Biochemist: The target is a peptidase A2 domain-containing protein from Candidatus Roizmanbacteria, possibly just one domain of it: MRHSFSYIVTPKHTNPVGAKNWEKKPLITVNLRHQGKVVNYLALVDSGADFNVFHADLAEILGIDWSGLKSTIKFGGVKADKTPCVGHIAMLELGVNNHFFDTVMVVFSYDISNDGYGIIGQNGFFNYFDVLFDRCNFKLHLKKK

The starting design is a 76-residue minibinder: HLPRYRMIISDGRVREATGLDGAKAVLREVFPDDPEEFDYEADRLEASLNQIEAVNLDELVLIFKPGVYIVIQRLN

The predicted pose of the binder on its target:
């Protein structure tokens, strides 16, 4: 199965006074499902990320028992105060265009940047899809393996 | 004809908004005292609404900071 997405136009975090600077990013809408509850969220398709990472508030919205997520993991780089980014491991269904392709590992964390987008990475996304970044046309194509 | 949204705020408030300007008025209720924060988050809201319209989404979650988010539902 194949999916095609346009890059999404997003504001830059910092704008000069009186300017609105926007950029196109390889963000896609993904579907997260837990016990029949579905949320849609924007996630960066990031081949440099080891894991799928989403904002911890999504666990609450999905009805996942946060206190029951005992396993933690360090991810990405470090925060501005040089402490590691930390998240809690959960398993949930992940989908694109309402096609849920598997139950995968997802890391929930409050250490995600202020932009707040999810990250879909090597384990739990890229091992299910061949990904083509057609940057010249600002398109992204997924082919399910 | 302008799109209409239901905006379910993380603190339990529910609002209906017409178009981008209506949605920004709801966002002002969420960030009443932070003009710099509001300006950036309003641009993020615009990007989210553009995505809802561009791909015909029924719903999209937008998170601003821990504990502060809006579930945006398309009404039309």
């Amino acid at each position: 199965m194949r999916h095609s997405f346009s890059y999404i136009v997003t504001p830059k975090h910092t704008n000069p006074v009186g300017a609105k600077n926007w950029e196109k990013k390889p963000l896609i809408t993904v579907n997260l499902r837990h016990q029949g509850k579905v949320v849609n969220y924007l996630a960066l398709v990031d081949s440099g990320a080891d894991f799928n990472v989403f904002h911890a508030d999504l666990a609450e919205i999905l009805g996942i028992d946060w206190s029951g997520l005992k396993s933690t993991i360090k991810f990405g780089g470090v925060k501005a105060d040089k402490t590691p980014c930390v998240g809690h491991i959960a398993m949930l269904e992940l989908g694109v265009n309402n096609h849920f392709f598997d139950t995968v590992m997802v890391v929930f964390s409050y250490d995600i940047s202020n932009d707040g987008y999810g990250i879909i990475g090597q384990n739990g996304f890229f091992n299910y899809f061949d990904v083509l970044f057609d940057r010249c046309n600002f398109k992204l194509h997924l082919k399910k393996k | 004809h302008l799109p209409r949204y239901r905006m379910i705020i993380s603190d339990g408030r529910v609002r209906e908004a017409t178009g981008l300007d209506g949605a920004k008025a709801v966002l002002r209720e969420v960030f009443p005292d932070d003009p710099e924060e509001f300006d950036y988050e309003a641009d993020r809201l615009e990007a989210s609404l553009n995505q809802i319209e561009a791909v015909n989404l029924d719903e999209l979650v937008l998170i601003f900071k821990p504990g502060v988010y809006i579930v945006i539902q398309r009404l039309n």

Where do they meet?

Structural biologist: The binder's second helix lies against the target's Ile8 to His13 stretch, Lys20, Trp22, Thr29 and Asp115. Its third strand pairs with the target's strand at Asn40 and reaches Tyr41, His55 and Leu58, while the following loop and strand meet the target's Asp57, Ile61 and Tyr110. All the structures and binding outcomes here are computed, not measured.

Biochemist: Does the binder's Val61Ala variant lose affinity for the target?

Structural biologist: No, predicted affinity is preserved. Valine in this third-strand position packs against the target's Val39, Tyr41 and Leu58. Alanine retains only Tyr41 of these but keeps the backbone hydrogen bond to the target's Asn40, which may matter more than side-chain bulk. The starting design remains the current lead.

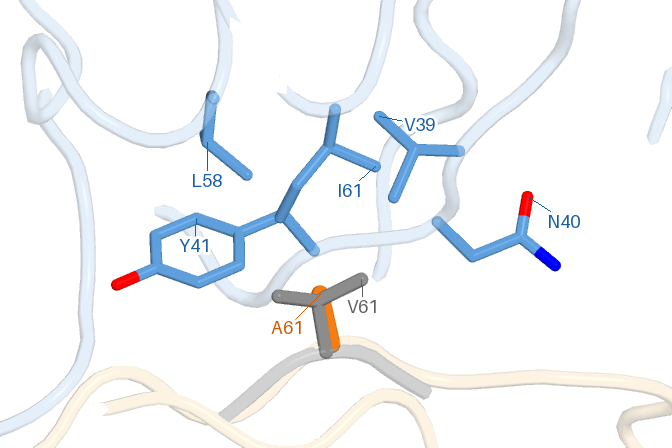
Val61Ala near the target's Val39, Asn40, Tyr41 and Leu58, with the old side chain gray, the new one orange and target residues blue. The close-ups each come from a single predicted structure, whose polar contacts are dashed; the description keeps to bonds found in a majority of the models.

Biochemist: How would you categorise Glu59Ile: affinity-enhancing, affinity-reducing or neutral?

Structural biologist: Strongly affinity-reducing, in the prediction. Isoleucine keeps this strand position's backbone hydrogen bond to the target's Asn40 and adds packing on its Val39. Elsewhere, though, the binder's Tyr40 loses its hydrogen bond to the target's Asp115, and the binder's Arg44 and Leu60 lose some packing. Those distant losses may outweigh the local gain.

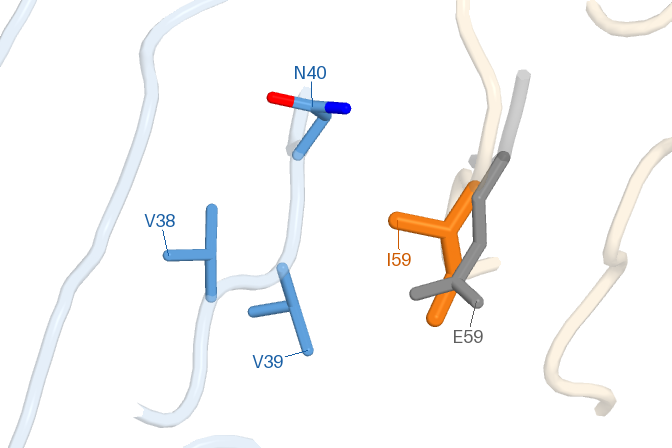
Glu59Ile beside the target's Val38, Val39 and Asn40.

Biochemist: Would you keep Val68Arg or drop it?

Structural biologist: Drop it; predicted binding suffers. In the binder's fourth strand, valine and arginine alike only graze the target's Asp57, so the new positive charge finds no salt bridge. The contacts don't explain the decline.

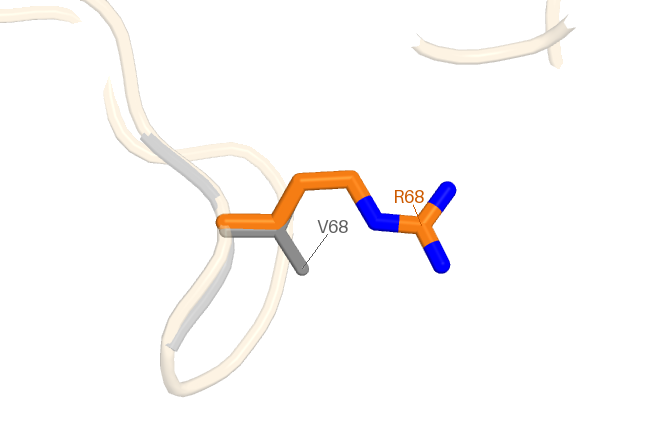
Val68Arg, with no target residue near enough to draw.

Biochemist: Does Ile63Phe cost affinity?

Structural biologist: Yes, a great deal is predicted to be lost. Isoleucine in the binder's third strand nestles against the target's Tyr41, His55 and Leu58. With phenylalanine, the binder has no reliable placement. The rigid ring is probably too big for a space that suits a branched aliphatic chain.

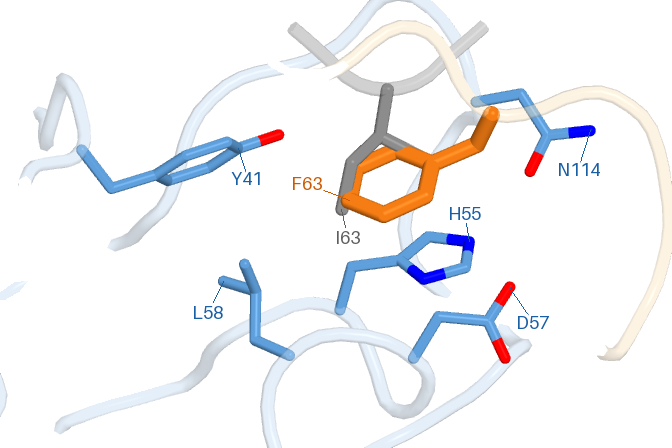
Ile63Phe among the target's Tyr41, His55, Asp57 and Leu58.

Biochemist: Which category does Ala47Glu fall into?

Structural biologist: Affinity-reducing, by a wide predicted margin. This alanine in the binder's second helix lightly brushes the target's Val9, Thr10 and Pro11. Glutamate leaves the complex without a dependable arrangement, perhaps because it pushes a charge against a largely nonpolar surface.

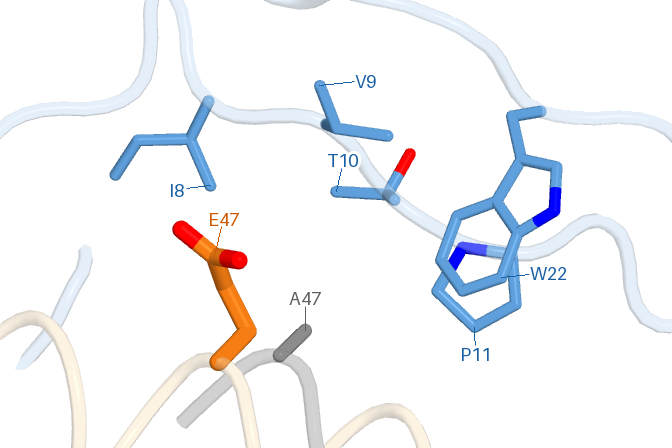
Ala47Glu facing the target's Ile8, Val9, Thr10, Pro11 and Trp22.

Biochemist: Keep or drop Arg44Gln?

Structural biologist: Drop it; modelled binding suffers badly. On the same helix, arginine packs against the target's Pro11 and Asp115 and hydrogen-bonds to the Asp115 backbone. Glutamine keeps the bond and Pro11 but loses the Asp115 packing, and the binder's Tyr40 slips off the target's Lys12. Arginine's reach and positive charge likely suit this acidic neighbour.

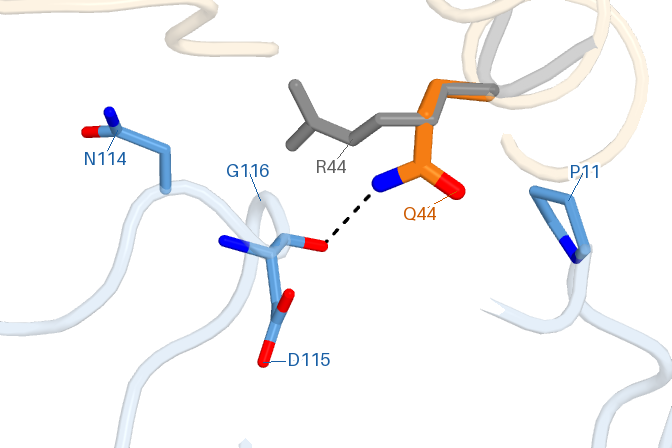
Arg44Gln near the target's Pro11, Asn114 and Asp115.

Biochemist: Does the Leu60Phe variant lose affinity?

Structural biologist: Yes, predicted affinity falls sharply. Both side chains, in the binder's third strand, pack against the target's Asn40, Tyr41 and Leu42, and the binder even gains contacts elsewhere. The ring may fit awkwardly, but the contacts don't account for the loss.

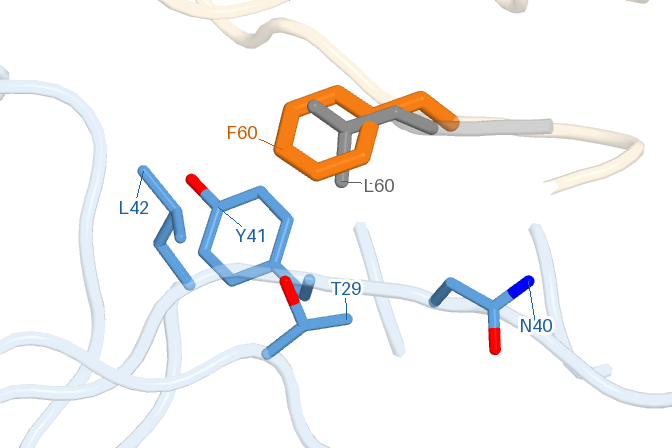
Leu60Phe beside the target's Asn40, Tyr41 and Leu42.

Biochemist: How do you classify Ala47Val?

Structural biologist: Affinity-enhancing, as modelled. Where alanine barely reaches the target, valine packs against its Thr10. The binder's Asp43, Gln51 and Leu60 each give up some packing, yet the design improves overall. A slightly larger nonpolar group seems to fill a gap that glutamate cannot occupy comfortably. This becomes the current lead.

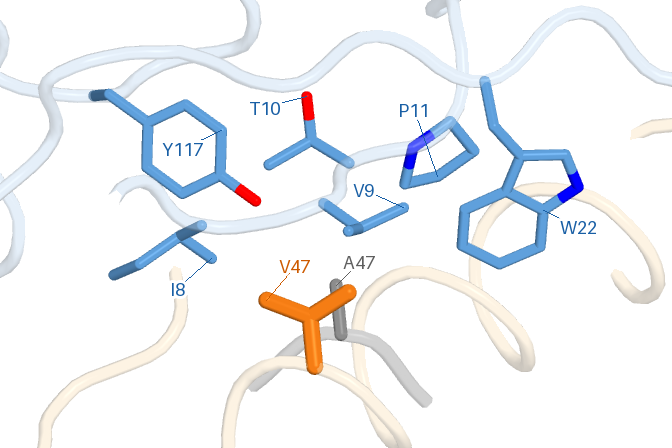
Ala47Val facing the target's Val9, Thr10, Pro11 and Trp22.

Biochemist: Would you keep Pro66His/Gly67Arg?

Structural biologist: Either way; predicted binding hardly shifts. In this binder loop, histidine packs on the target's Tyr110 as proline does, and arginine keeps glycine's backbone hydrogen bond to the target's Asp57. That bond needs no particular side chain, which may explain the tolerance. The current lead stays as it is.

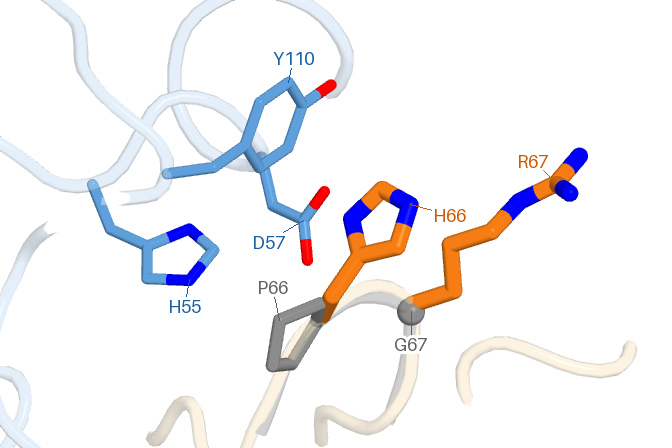
Pro66His/Gly67Arg near the target's His55, Asp57 and Tyr110.

Biochemist: Is affinity lost with Val47Ile/Pro66Tyr?

Structural biologist: Yes, the predicted loss is large. Isoleucine shifts the helix contact from the target's Thr10 to its Pro11, while tyrosine in the loop gives up the target's Tyr110 and finds no stable partner. Crowding at the helix or disruption of the loop could be responsible; this pair cannot tell us which.

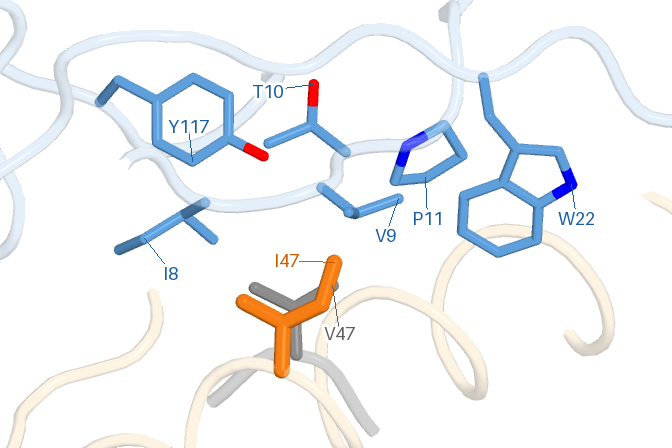
Val47Ile near the target's Thr10, Pro11 and Trp22.

Biochemist: How would you categorise Val55Glu/Glu59Ile?

Structural biologist: Affinity-enhancing, in the prediction. The binder's Val55, in the second helix, has no lasting target contact, whereas glutamate hydrogen-bonds to the target's Thr29, which the binder's Gln51 releases. The binder's Ile59 again packs on the target's Val39, and this time the binder's Tyr40 keeps its bond to the target's Asp115 and adds packing there. Both mutations enter the current lead.

Biochemist: Yet Glu59Ile alone is predicted to do badly. Is Glu55 the reason?

Structural biologist: Possibly, since it adds a hydrogen bond and restores the negative charge that Glu59Ile removes. But the binder now also has Val47, and no design tests Val55Glu alone, so the credit belongs to the combination.

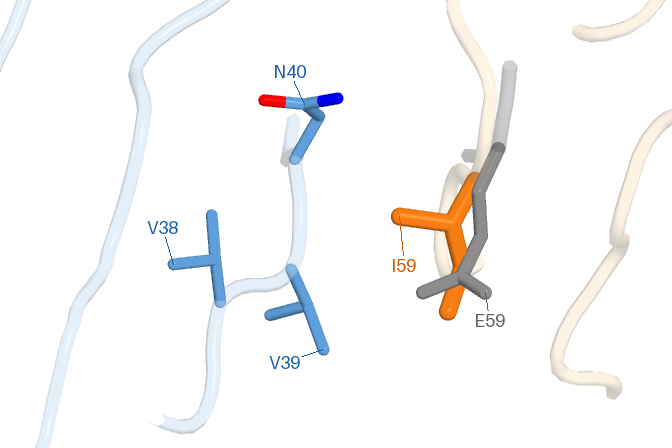
Glu59Ile alongside the target's Val38, Val39 and Asn40.

Biochemist: Keep Val61Thr or drop it?

Structural biologist: Drop it; predicted binding suffers severely. In the current lead, the binder's Val61 sits among the target's Val39, Tyr41, Leu58 and Ile61. Threonine is almost the same shape, yet gives no trustworthy complex. Since alanine is tolerated in the starting design, the likely problem is a hydroxyl buried in hydrophobic surroundings.

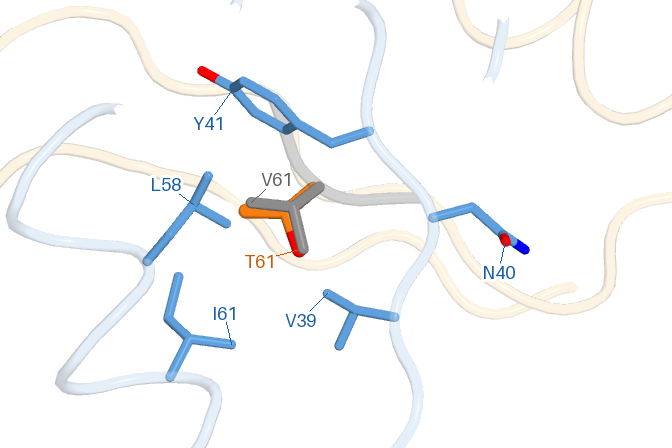
Val61Thr laid onto the earlier design's pose, among the target's Val39, Tyr41, Leu58 and Ile61.

Biochemist: Does the Tyr40Phe/Arg44Gln variant lose affinity?

Structural biologist: Yes, heavily, according to the prediction. The binder's Tyr40, in the second helix, packs against the target's Pro11, Lys12, His13 and Asp115 and hydrogen-bonds to Asp115. Phenylalanine, lacking the hydroxyl, keeps only His13. Glutamine loses arginine's hold on the target's Asp115 and just skims its Pro11. Arg44Gln is already unfavorable alone, so the hydroxyl's share is unclear.

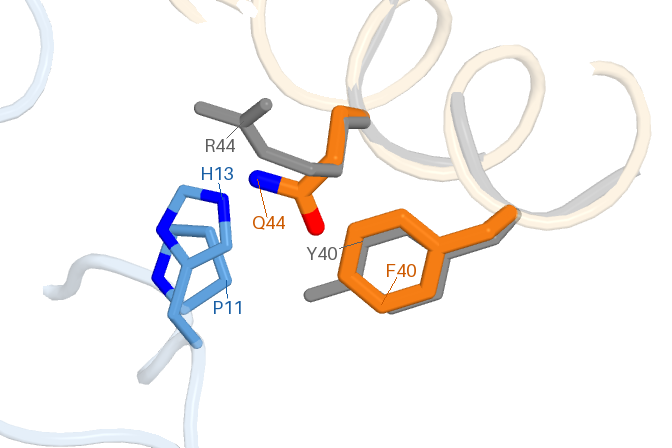
Tyr40Phe/Arg44Gln near the target's Pro11 and His13, with the old binder laid onto the new pose.

Biochemist: Which category fits Tyr40Arg?

Structural biologist: Affinity-reducing, as computed. Arginine might seem a good partner for the target's Asp115, but it makes no consistent target contact, and the binder's Arg44 loses its packing on the target's Pro11. A flexible charged chain apparently cannot replace tyrosine's flat ring and hydroxyl.

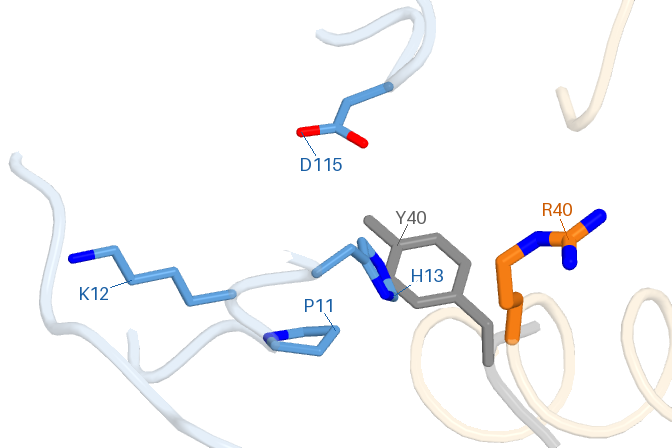
Tyr40Arg near the target's Pro11, Lys12, His13 and Asp115.

Biochemist: Would you keep or drop Gln51Glu/Leu60Glu?

Structural biologist: Drop it; expected binding is much poorer. The binder's helical Gln51 rests on the target's Ile8, and its Leu60 on the target's Asn40 and Tyr41. With both turned to glutamate, no convincing binding mode emerges. Stripping water from charges at these packing positions is probably costly, though either mutation could dominate.

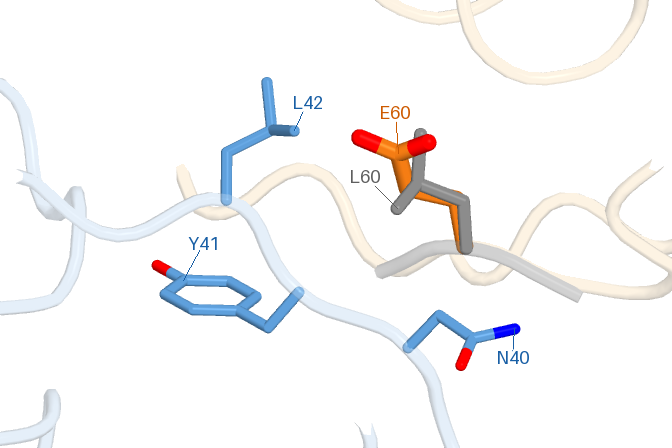
Leu60Glu laid onto the earlier design's pose, beside the target's Asn40, Tyr41 and Leu42.

Biochemist: Does Tyr40Lys/Tyr69Leu cost affinity?

Structural biologist: Yes, predicted affinity drops steeply, and the binder's placement becomes uncertain. The pair removes the ring lying along the target's Pro11 to His13 and the fourth-strand ring that packs on the target's Asp57 and Ile61. Lysine may share arginine's shortcomings, but its effect cannot be separated from leucine's.

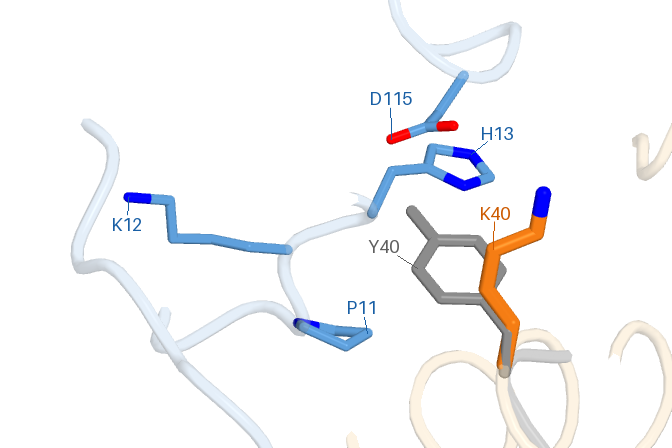
Tyr40Lys laid onto the earlier design's pose, near the target's Pro11, Lys12, His13 and Asp115.

Biochemist: How do you classify Tyr69Gly?

Structural biologist: Strongly affinity-reducing, as modelled. Glycine loses tyrosine's packing against the target's Asp57 and Ile61 and offers nothing in return. That suggests the side chain matters, although glycine's flexibility may also weaken the binder's strand.

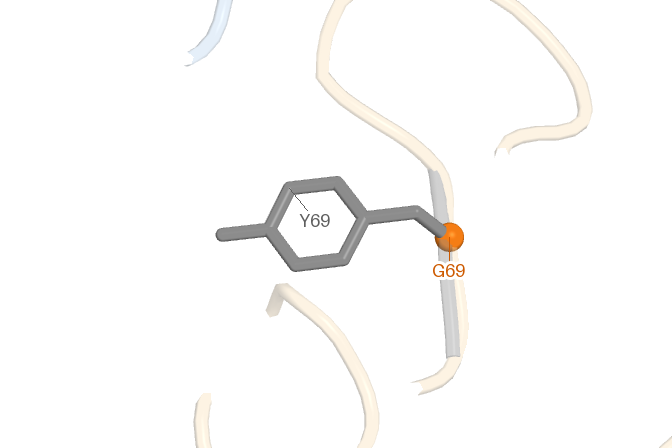
Tyr69Gly with the old binder laid onto the new pose and no target residue near enough to draw.

Biochemist: Keep or drop Val47Trp/Ile63Tyr?

Structural biologist: Drop it; predicted binding deteriorates greatly. Valine's contact with the target's Thr10 and isoleucine's with its Tyr41, His55 and Leu58 give way to a complex with no dependable geometry. Both rings may be too bulky, which would agree with Ile63Phe, but neither is tested alone.

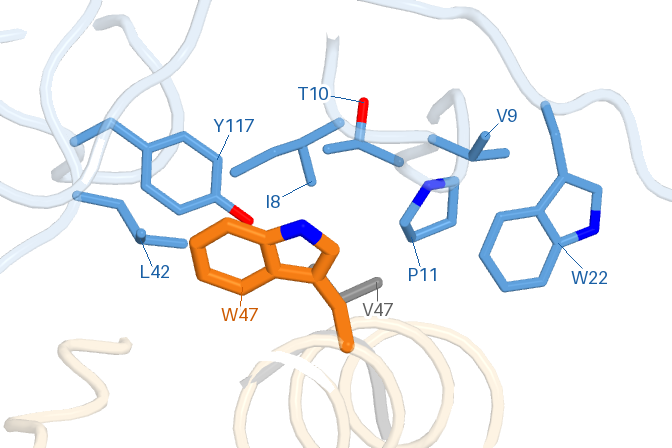
Val47Trp laid onto the earlier design's pose, near the target's Thr10, Pro11, Trp22 and Tyr117.

Biochemist: Which design is best overall?

Structural biologist: Ala47Val/Val55Glu/Glu59Ile, which has a confidently modelled interface and is predicted to bind better than the start: HLPRYRMIISDGRVREATGLDGAKAVLREVFPDDPEEFDYEADRLEVSLNQIEAENLDILVLIFKPGVYIVIQRLN

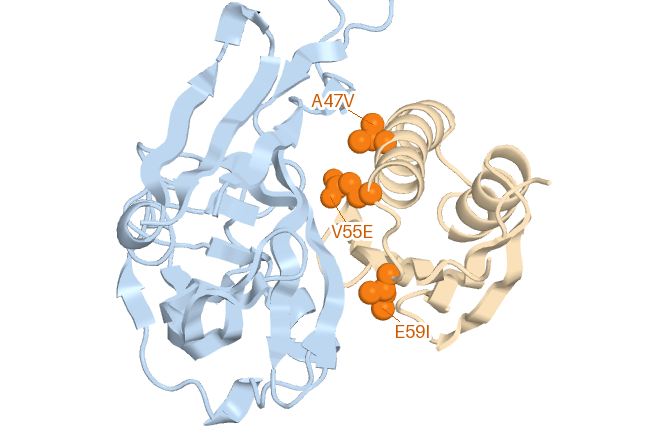
The final complex, with the target pale blue, the binder pale orange and the side chains that differ from the start as orange spheres.

Biochemist: So what does this target want from a binder?

Structural biologist: On the binder's helix, the predictions favor Tyr40 and Arg44 against the target's Pro11 and Asp115, and a compact nonpolar Val47 against its Thr10. The binder's Asp43 forms a salt bridge with the target's Lys20, though no mutation tests it. The binder's Glu55, bonding to the target's Thr29, is favored together with Ile59 on the target's Val39.

Along the binder's third strand, they favor backbone pairing with the target's Asn40 and aliphatic side chains: Leu60, valine or alanine at 61, and Ile63, all touching the target's Tyr41. The binder's Tyr69 should keep covering the target's Asp57 and Ile61, while its loop at 66 and 67 allows some variation.

In the binder, they argue against aromatic rings at 60 and 63, a hydroxyl at 61, glutamate at 47, arginine at 40 or 68, shortening Arg44 or Tyr69, and introducing Ile59 on its own.